Client: The target is a CRM domain-containing protein from a Candidatus Bathyarchaeota archaeon, possibly just one domain of it.

Target sequence: MLKLWRTLPYSIKRQEKTVLTPKMKRRIKIALSTENPTVHIGKEGVTAQIIGEVAKQLEAREMIKAKILKTALHETEAKTIATTIAEQTEAELIDVRGHTFLLFKSKKKQ

Starting nanobody: DVQLQASGGGSVQAGGSLRLSCVASQNISSSYLMGWYRQVPGSQRERVALISDDYLSYAGSVEGRFTISRDNAKNSIYLQMNNLKPEDSAVYYCRAGGSRDYWGQGTQVTVSS

The predicted pose of the binder on its target:
């Protein structure tokens, strides 16, 4: 329903992350297609340590591939795990394929 | 079919410079994502630098020291590597990714202390 209609209808400023074109999403998929995952999500799921490691790698590399181990999928779907990590690192979720997912976070504009 | 030929590797002392070249045998669409990767035996291949018509990125470990560039008239990309460090020693591969995926054979860079 309406949240606060006398203000801007949405938090537009908070939703203006880099908007990726379809062309850029394809390029990210191509760039990562032959790379091994650099983050593995295990049976403990989404932890503070995982979030910190993902954020660090995104800052250094802008795009990464992560793998969700079968033990992490006991009661949580791969897409839910990937979406949670993307949200908590303020990254764009590019693709979820099987037990892997791709993240992108542009470095600061200057 | 397209072939990529990488060259320009060699041995240098720390602090030195090298310029890598990668020449495509045919024109490659400007929409392709081109770049350089490197690999040390026993380690994962590392993304070093990427370039396309609307995207440019570097690995944090090389930012400020390496510059990727592209010359479409010569079907080439380059990697200018300045202030080289021993940890930059690796085989460097060029790549062109798009509707097809092409890799060069690699060129060895060795940086001694």
């Amino acid at each position: 329903m309406l949240k606060l209609w006398r203000t801007l209808p949405y938090s537009i400023k908070r939703q203006e992350k880099t908007v990726l074109t379809p062309k850029m999403k394809r390029r990210i998929k191509i760039a990562l297609s032959t790379e091994n995952p650099t983050v593995h999500i295990g049976k403990e799921g989404v932890t503070a340590q995982i979030i910190g490691e993902v954020a660090k790698q995104l800052e250094a590399r802008e795009m990464i591939k992560a793998k969700i181990l079968k033990t992490a999928l006991h009661e949580t779907e791969a897409k839910t795990i990937a979406t949670t990590i993307a949200e908590q690192t303020e990254a764009e979720l590019i693709d979820v394929r099987g037990h892997t997912f791709l993240l992108f976070k542009s470095k600061k504009k200057q | 079919d397209v072939q990529l030929q990488a060259s320009g590797g060699g041995s240098v002392q720390a602090g030195g410079s090298l310029r890598l070249s990668c020449v495509a045998s045919q024109n490659i669409s400007s929409s392709y994502l081109m770049g350089w990767y490197r690999q040390v035996p026993g380690s994962q291949r590392e993304r070093v630098a990427l370039i396309s018509d609307d995207y440019l990125s570097y690995a944090g470990s090389v930012e400020g020291r390496f510059t990727i560039s592209r010359d479409n008239a010569k079907n080439s990309i380059y990697l200018q590597m300045n202030n080289l460090k021993p940890e930059d020693s690796a085989v460097y591969y060029c790549r062109a990714g798009g509707s097809r995926d092409y890799w060069g054979q690699g060129t060895q860079v060795t940086v001694s202390s």

What is the site like?

Consultant: Numbering sequentially along each chain, it includes a target helix bearing Met24, Arg27, Ile30 and Ala31, a stretch from Ala60 to Met63, and Phe104 and Lys107 near the C-terminus. All structures and outcomes here are model predictions, so experiments might show something different.

Client: The starting design is our baseline. Binder Leu56, in CDR2, has no steady target contact. Can the Leu56 to Ile mutant out-bind it?

Consultant: Yes, it is predicted to, and it becomes the baseline. Ile56 has no steady contact either, but neighboring Ser57 gains a hydrogen bond to target Glu62, and Tyr55 packs against target Arg27, while some other contacts fade. The beta-branched side chain may help indirectly by shaping the backbone.

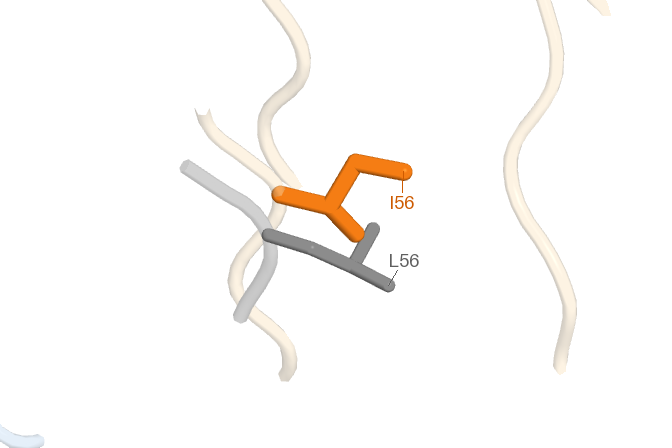
Leu56 to Ile, with the old side chain gray and the new one orange; target residues, blue in these close-ups, are too distant to appear. Only one of the repeated predictions is pictured each time, with dashes for its possible hydrogen bonds; the text counts only contacts that most of the models share.

Client: Binder Gly97, in CDR3, grazes target Ile30. True or false: Gly97 to Phe would cost some binding.

Consultant: True, the predicted loss is large. The mutant has no reliable docked arrangement, so I can't describe new contacts. There may be no room for a ring here.

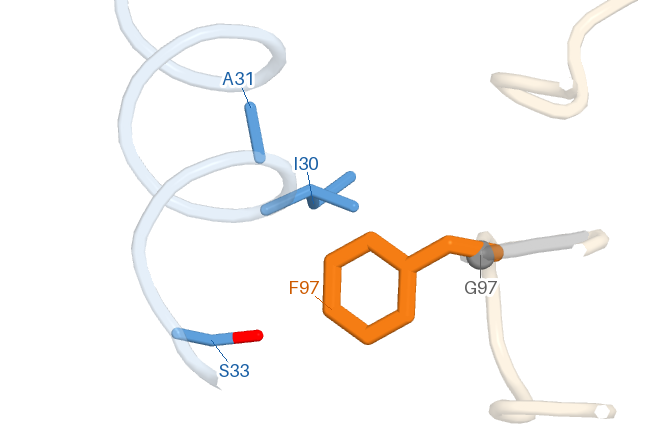
Gly97 to Phe, overlaid on the baseline pose, with target Ile30, Ala31 and Ser33.

Client: Identify the impact of Gly97 to Ala, at that same light contact with target Ile30.

Consultant: Predicted binding strength decreases. Ala97 still only brushes target Ile30, while binder Leu33 stops packing against it and Ser57 loses its bond to target Glu62. Even a methyl seems unwelcome, perhaps because the loop needs glycine's backbone freedom.

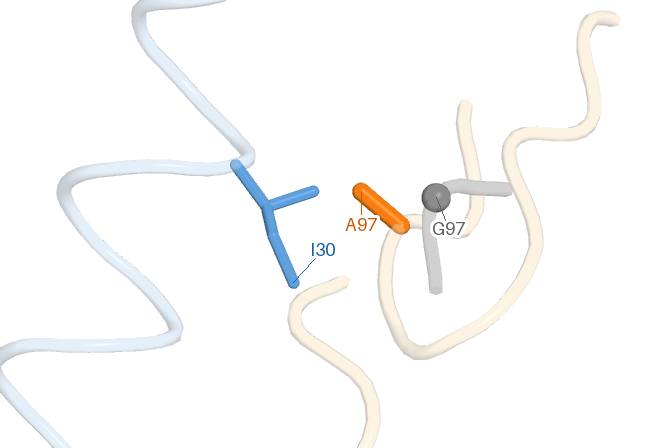
Gly97 to Ala beside target Ile30.

Client: Binder Ala59, in CDR2, lightly touches target Ala60 and Lys107. Should Ala59 to Met be considered a downgrade?

Consultant: No, it is predicted to be a lateral move, and the baseline stands. Met59 merely skims target Ala60, so the longer hydrophobic chain apparently finds nothing to fill.

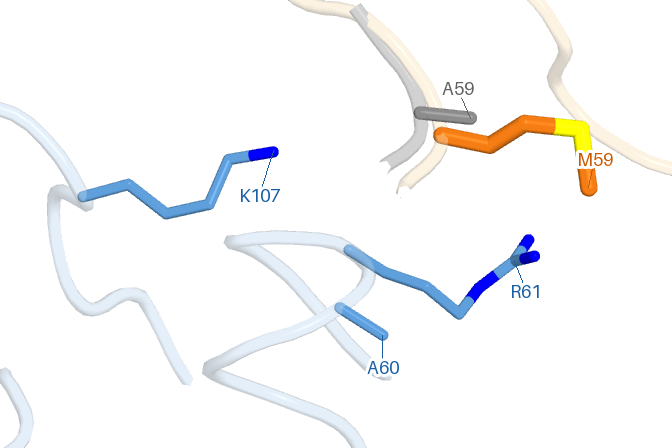
Ala59 to Met near target Ala60, Arg61 and Lys107.

Client: Binder Asp101, in CDR3, just reaches target Thr34. Which way does affinity move with Asp101 to Thr?

Consultant: Predicted affinity stays put, so we keep Asp101. Thr101 packs against target Thr34, and binder Arg95 hydrogen-bonds to it, but binder Trp103 loses its packing there. The gains and losses may cancel.

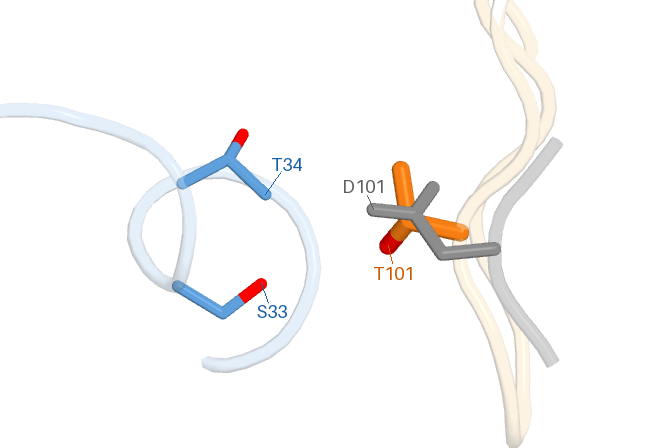
Asp101 to Thr with target Ser33 and Thr34.

Client: Binder Asp54, in CDR2, forms a salt bridge with target Arg27. Can Asp54 to Trp beat the baseline?

Consultant: No, it falls far short in the prediction. Trp54 packs on target Met24, but the salt bridge is gone. Binder Ser52 also loses its hydrogen bond to target Arg27, and Tyr55 its packing on both target residues. Hydrophobic contact seems a poor exchange for the charge pair.

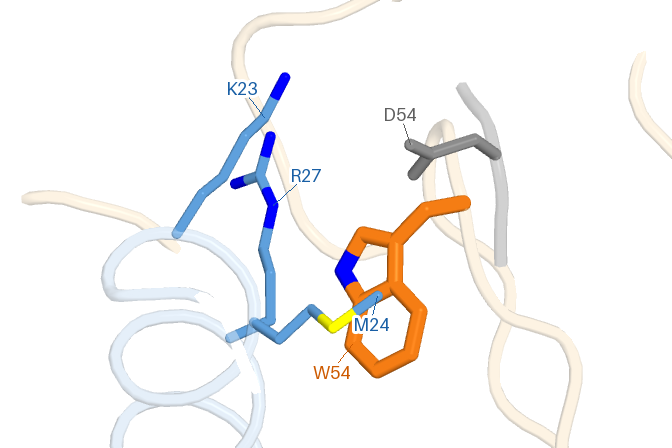
Asp54 to Trp with target Lys23, Met24 and Arg27.

Client: Binder Tyr58, in CDR2, hydrogen-bonds through its backbone to target Lys107. True or false: Tyr58 to Asn would weaken binding.

Consultant: True, binding is predicted to drop. Asn58 keeps the backbone bond, so the local contact doesn't explain it. Binder Ser57 loses its bond to target Glu62, which hints that the ring supports the surrounding structure.

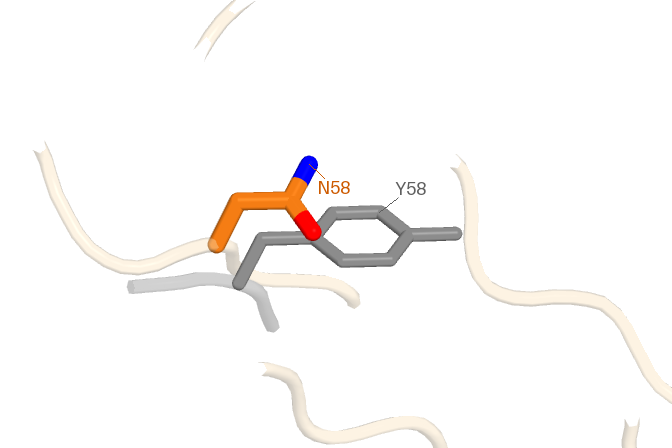
Tyr58 to Asn, with no target residue near enough to draw.

Client: Back to binder Gly97, at the edge of target Ile30. What is the impact of Gly97 to Pro?

Consultant: Computed binding strength decreases sharply. Pro97 does pack against target Ile30, but binder Leu33 no longer does, and the bond from Ser57 to target Glu62 disappears. Proline's constrained backbone probably suits this loop badly.

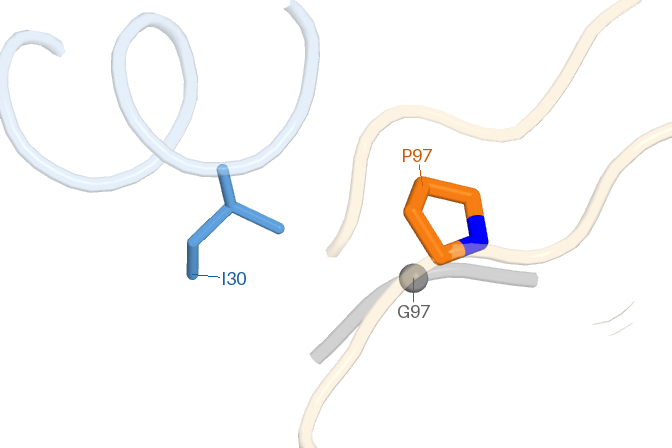
Gly97 to Pro beside target Ile30.

Client: Is Gly97 to Tyr, again replacing that faint touch on target Ile30, a downgrade?

Consultant: Yes, a large predicted downgrade, with no trustworthy binding pose. Ala, Pro, Phe and Tyr all do worse than glycine, suggesting that this position needs flexibility, minimal bulk or both.

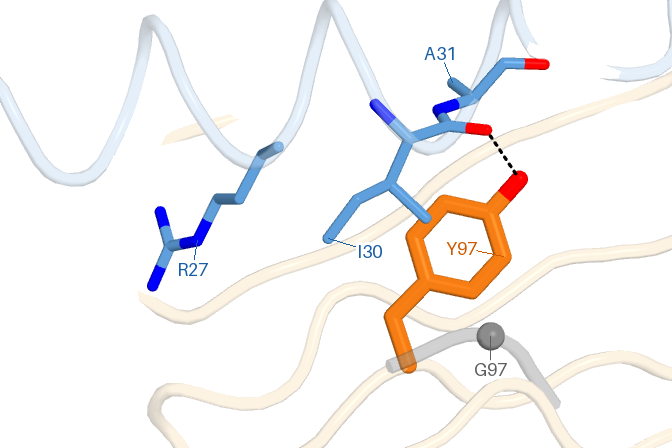
Gly97 to Tyr with target Arg27, Ile30 and Ala31.

Client: Binder Ala59 still brushes target Ala60 and Lys107. Where does affinity go with Ala59 to Arg?

Consultant: Upward, by prediction, and this mutant becomes the baseline. Arg59 lies near target Arg61, a like charge that would normally repel it, while binder Arg47 is no longer so close to that residue. The contacts don't explain the gain, though the neutral result with Met suggests length alone isn't enough.

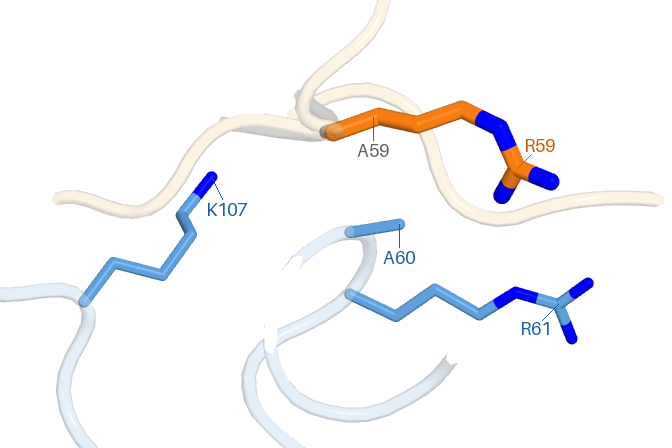
Ala59 to Arg near target Ala60, Arg61 and Lys107.

Client: Binder Gly98, in CDR3, skims target Arg26 and Ile30. Can Gly98 to Asn outdo the baseline?

Consultant: No, it is predicted to bind far more weakly. Asn98 only grazes target Ile30, and binder Leu33 loses its packing on target Ile30 and Ala31. A side chain here may disturb how CDR3 and CDR1 sit against the helix.

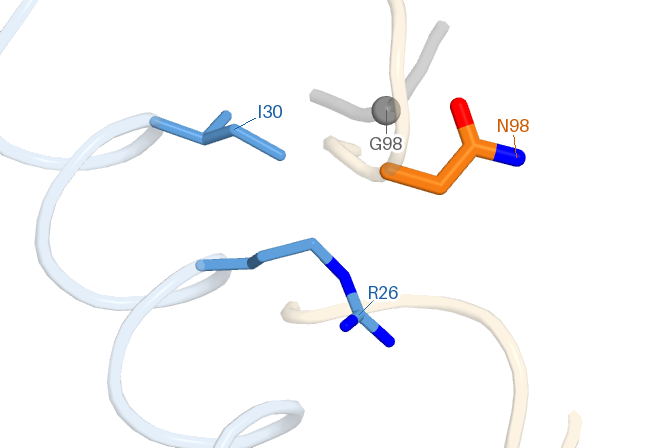
Gly98 to Asn with target Arg26 and Ile30.

Client: True or false: Asp54 to Gln, at the binder's salt bridge with target Arg27, would cost binding.

Consultant: True, much of the predicted binding is lost. Gln54 hydrogen-bonds to target Thr21 and the Met24 backbone, and packs against target Lys23 and Met24. Yet, like Trp, it is uncharged and larger than Asp. A short acidic side chain probably suits this basic patch better.

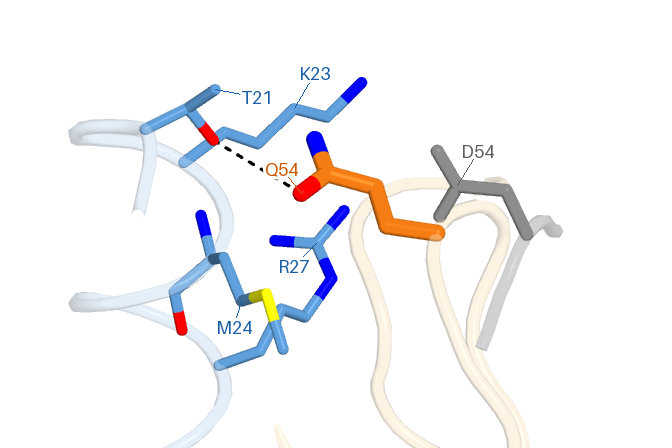
Asp54 to Gln with target Thr21, Lys23, Met24 and Arg27.

Client: Binder Ser52, in CDR2, hydrogen-bonds to target Arg27. Identify the impact of Ser52 to Ile.

Consultant: Predicted binding strength increases, and Ile52 joins the baseline. It packs against target Met24, Arg27, Ile28 and Met63. Filling this largely hydrophobic hollow appears to outweigh losing both the hydrogen bond and binder Asp53's salt bridge to target Lys23.

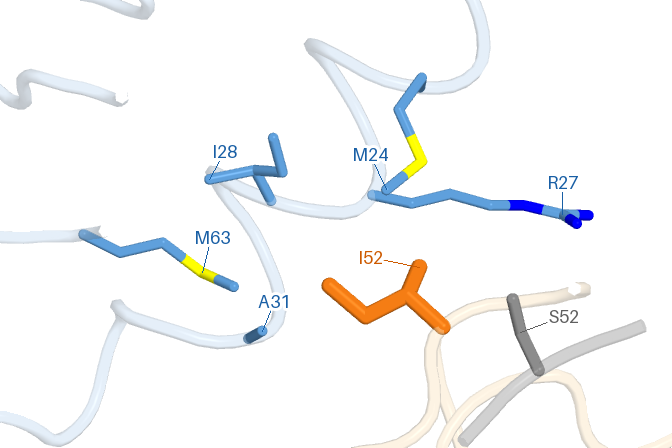
Ser52 to Ile among target Met24, Arg27, Ile28, Ala31 and Met63.

Client: Binder Tyr55, in CDR2, now packs against target Met24, Glu62, Phe104 and Lys108, and hydrogen-bonds to target Glu62 and Ser106. Is Tyr55 to Gly a downgrade?

Consultant: Yes, a severe one in the prediction, and no dependable complex emerges. Glycine removes both ring and hydroxyl, which probably takes away a main anchor.

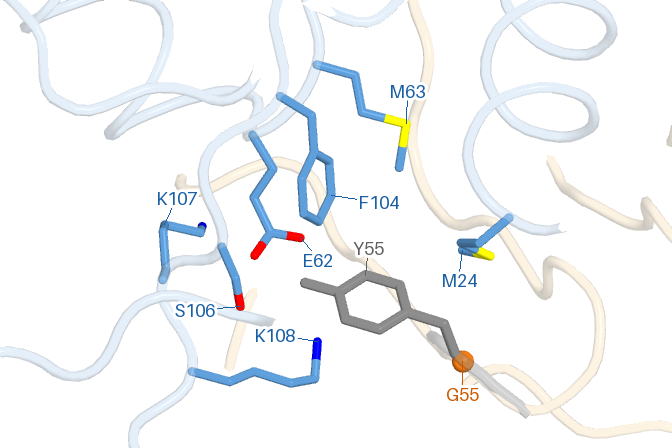
Tyr55 to Gly, overlaid on the baseline pose, with target residues including Met24, Glu62, Phe104 and Ser106.

Client: Binder Asp53, in CDR2, packs against target Arg27 and forms a salt bridge with it. Which way does Asp53 to Ser move affinity?

Consultant: Nowhere, as modelled, so Asp53 stays. Ser53 hydrogen-bonds to target Arg27, and that seems sufficient. Neighboring binder Asp54 may supply enough negative charge.

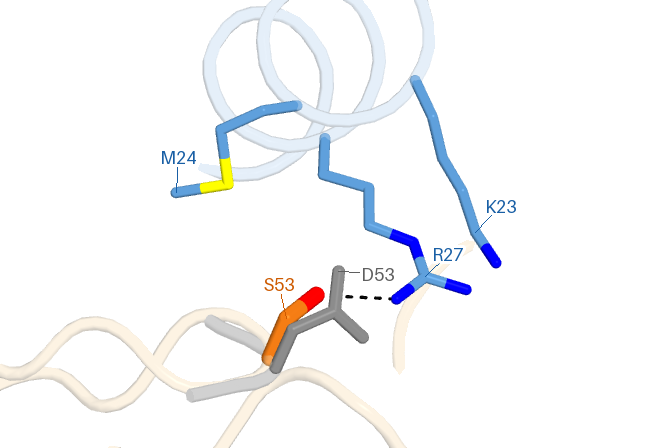
Asp53 to Ser with target Lys23, Met24 and Arg27.

Client: Binder Ile52 nestles among target Met24, Arg27, Ile28 and Met63. Can Ile52 to Tyr out-bind the baseline?

Consultant: No, it is predicted to fall well short, by a large margin. Tyr52 packs only on target Arg27, and binder Tyr55 loses its contacts with target Ser106 and Lys108. The hollow seems to fit a compact aliphatic group, with serine too small and polar and tyrosine too large.

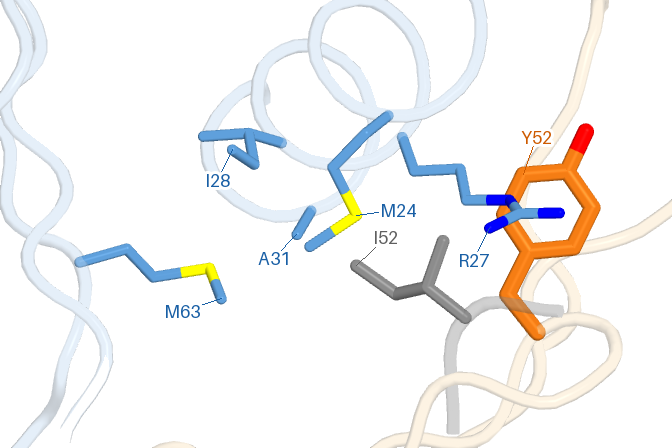
Ile52 to Tyr among target Met24, Arg27, Ile28, Ala31 and Met63.

Client: True or false: Tyr55 to Val, where the binder packs and hydrogen-bonds around target Met24, Glu62, Phe104 and Ser106, would cost binding.

Consultant: True, the computed loss is large, and the pose is again uncertain. Valine is hydrophobic, but lacks tyrosine's reach and hydroxyl. Since glycine also lacks both, we can't tell which matters more.

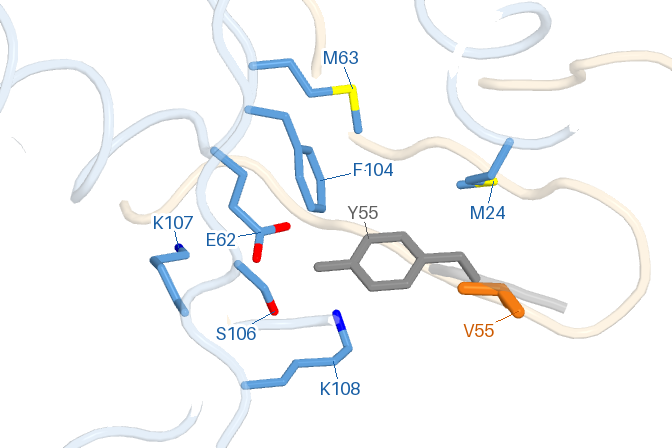
Tyr55 to Val, overlaid on the baseline pose, with target residues including Met24, Glu62, Phe104 and Ser106.

Client: Binder Tyr32, in CDR1, rests against target Arg27. What impact does Tyr32 to His have?

Consultant: Predicted binding strength is essentially unaffected, and we keep Tyr32. His32 retains the packing and adds a hydrogen bond to target Arg27, while binder Asp53 stops packing there. Either ring seems adequate beside the arginine.

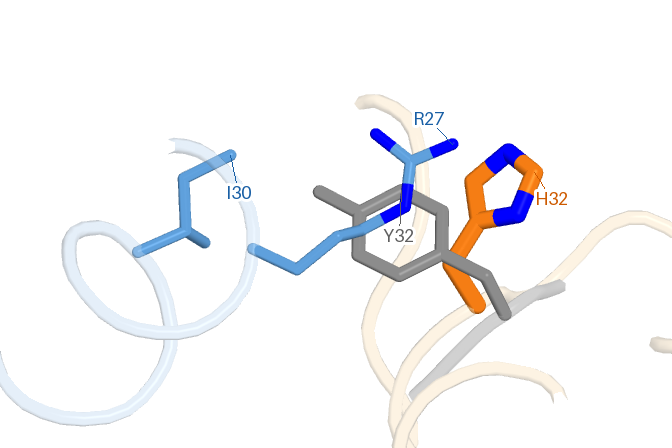
Tyr32 to His with target Arg27 and Ile30.

Client: Binder Ser57, in CDR2, hydrogen-bonds to target Glu62. Should Ser57 to Tyr count as a downgrade?

Consultant: Yes, a major predicted downgrade. Tyr57 packs against target Arg61, Glu62 and Met63, but the hydrogen bond goes. Binder Leu50 and Ile52 lose contact with target Met63, and Tyr55 loses its bond to target Ser106. The ring probably crowds out better-fitting neighbors.

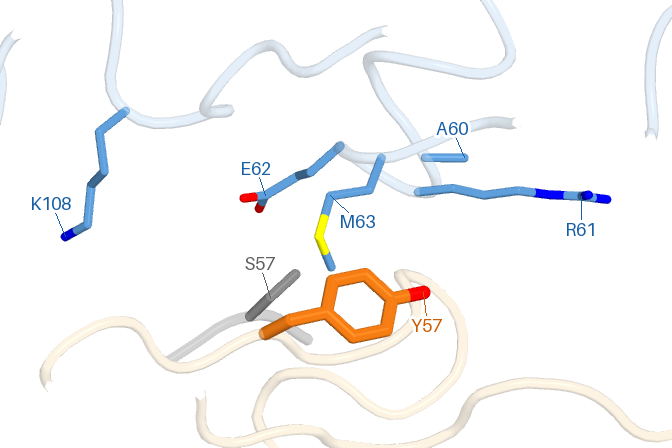
Ser57 to Tyr with target Ala60, Arg61, Glu62, Met63 and Lys108.

Client: Which design comes out best overall?

Consultant: The one carrying Leu56 to Ile, Ala59 to Arg and Ser52 to Ile. It is predicted to bind far better than the start, with a confidently modelled interface.

Final sequence: DVQLQASGGGSVQAGGSLRLSCVASQNISSSYLMGWYRQVPGSQRERVALIIDDYISYRGSVEGRFTISRDNAKNSIYLQMNNLKPEDSAVYYCRAGGSRDYWGQGTQVTVSS

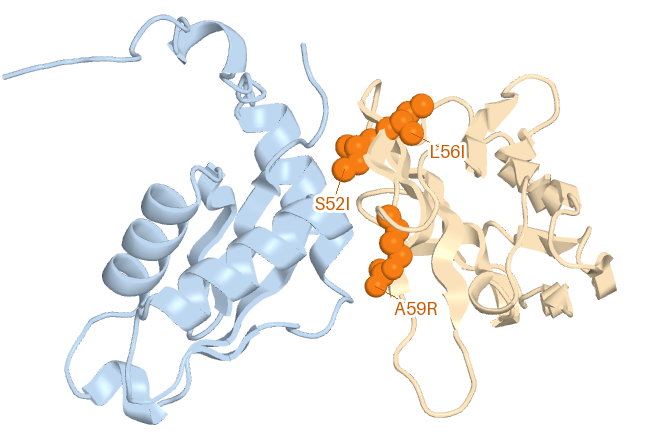
The final complex, with the target pale blue, the binder pale orange and the side chains that differ from the start as orange spheres.

Client: So what does this target want from a binder?

Consultant: The predictions favor an interface centered on CDR2. Binder position 52 wants a compact hydrophobe like Ile against target Met24, Ile28 and Met63. Position 55 wants Tyr, packing on target Phe104 and bonding to target Glu62 and Ser106, and position 57 prefers small, polar Ser to a bulky ring.

Near target Arg27, they favor Asp at binder position 54, although its salt bridge isn't a steady contact in the final model. Position 53 accepts Asp or Ser, and position 32 Tyr or His. Binder Ile56, Tyr58 and Arg59 are also preferred, for less clear reasons. Binder Arg47 and Glu63 form salt bridges with target Glu35 and Lys107 respectively, and binder Arg95 bonds to the target Ala31 backbone, but no mutant tests them.

The predictions argue against replacing binder Gly97 or Gly98, shrinking Tyr55, putting large rings at 52 or 57, or trading Asp54 for a larger neutral residue, even when the substitution makes new contacts of its own.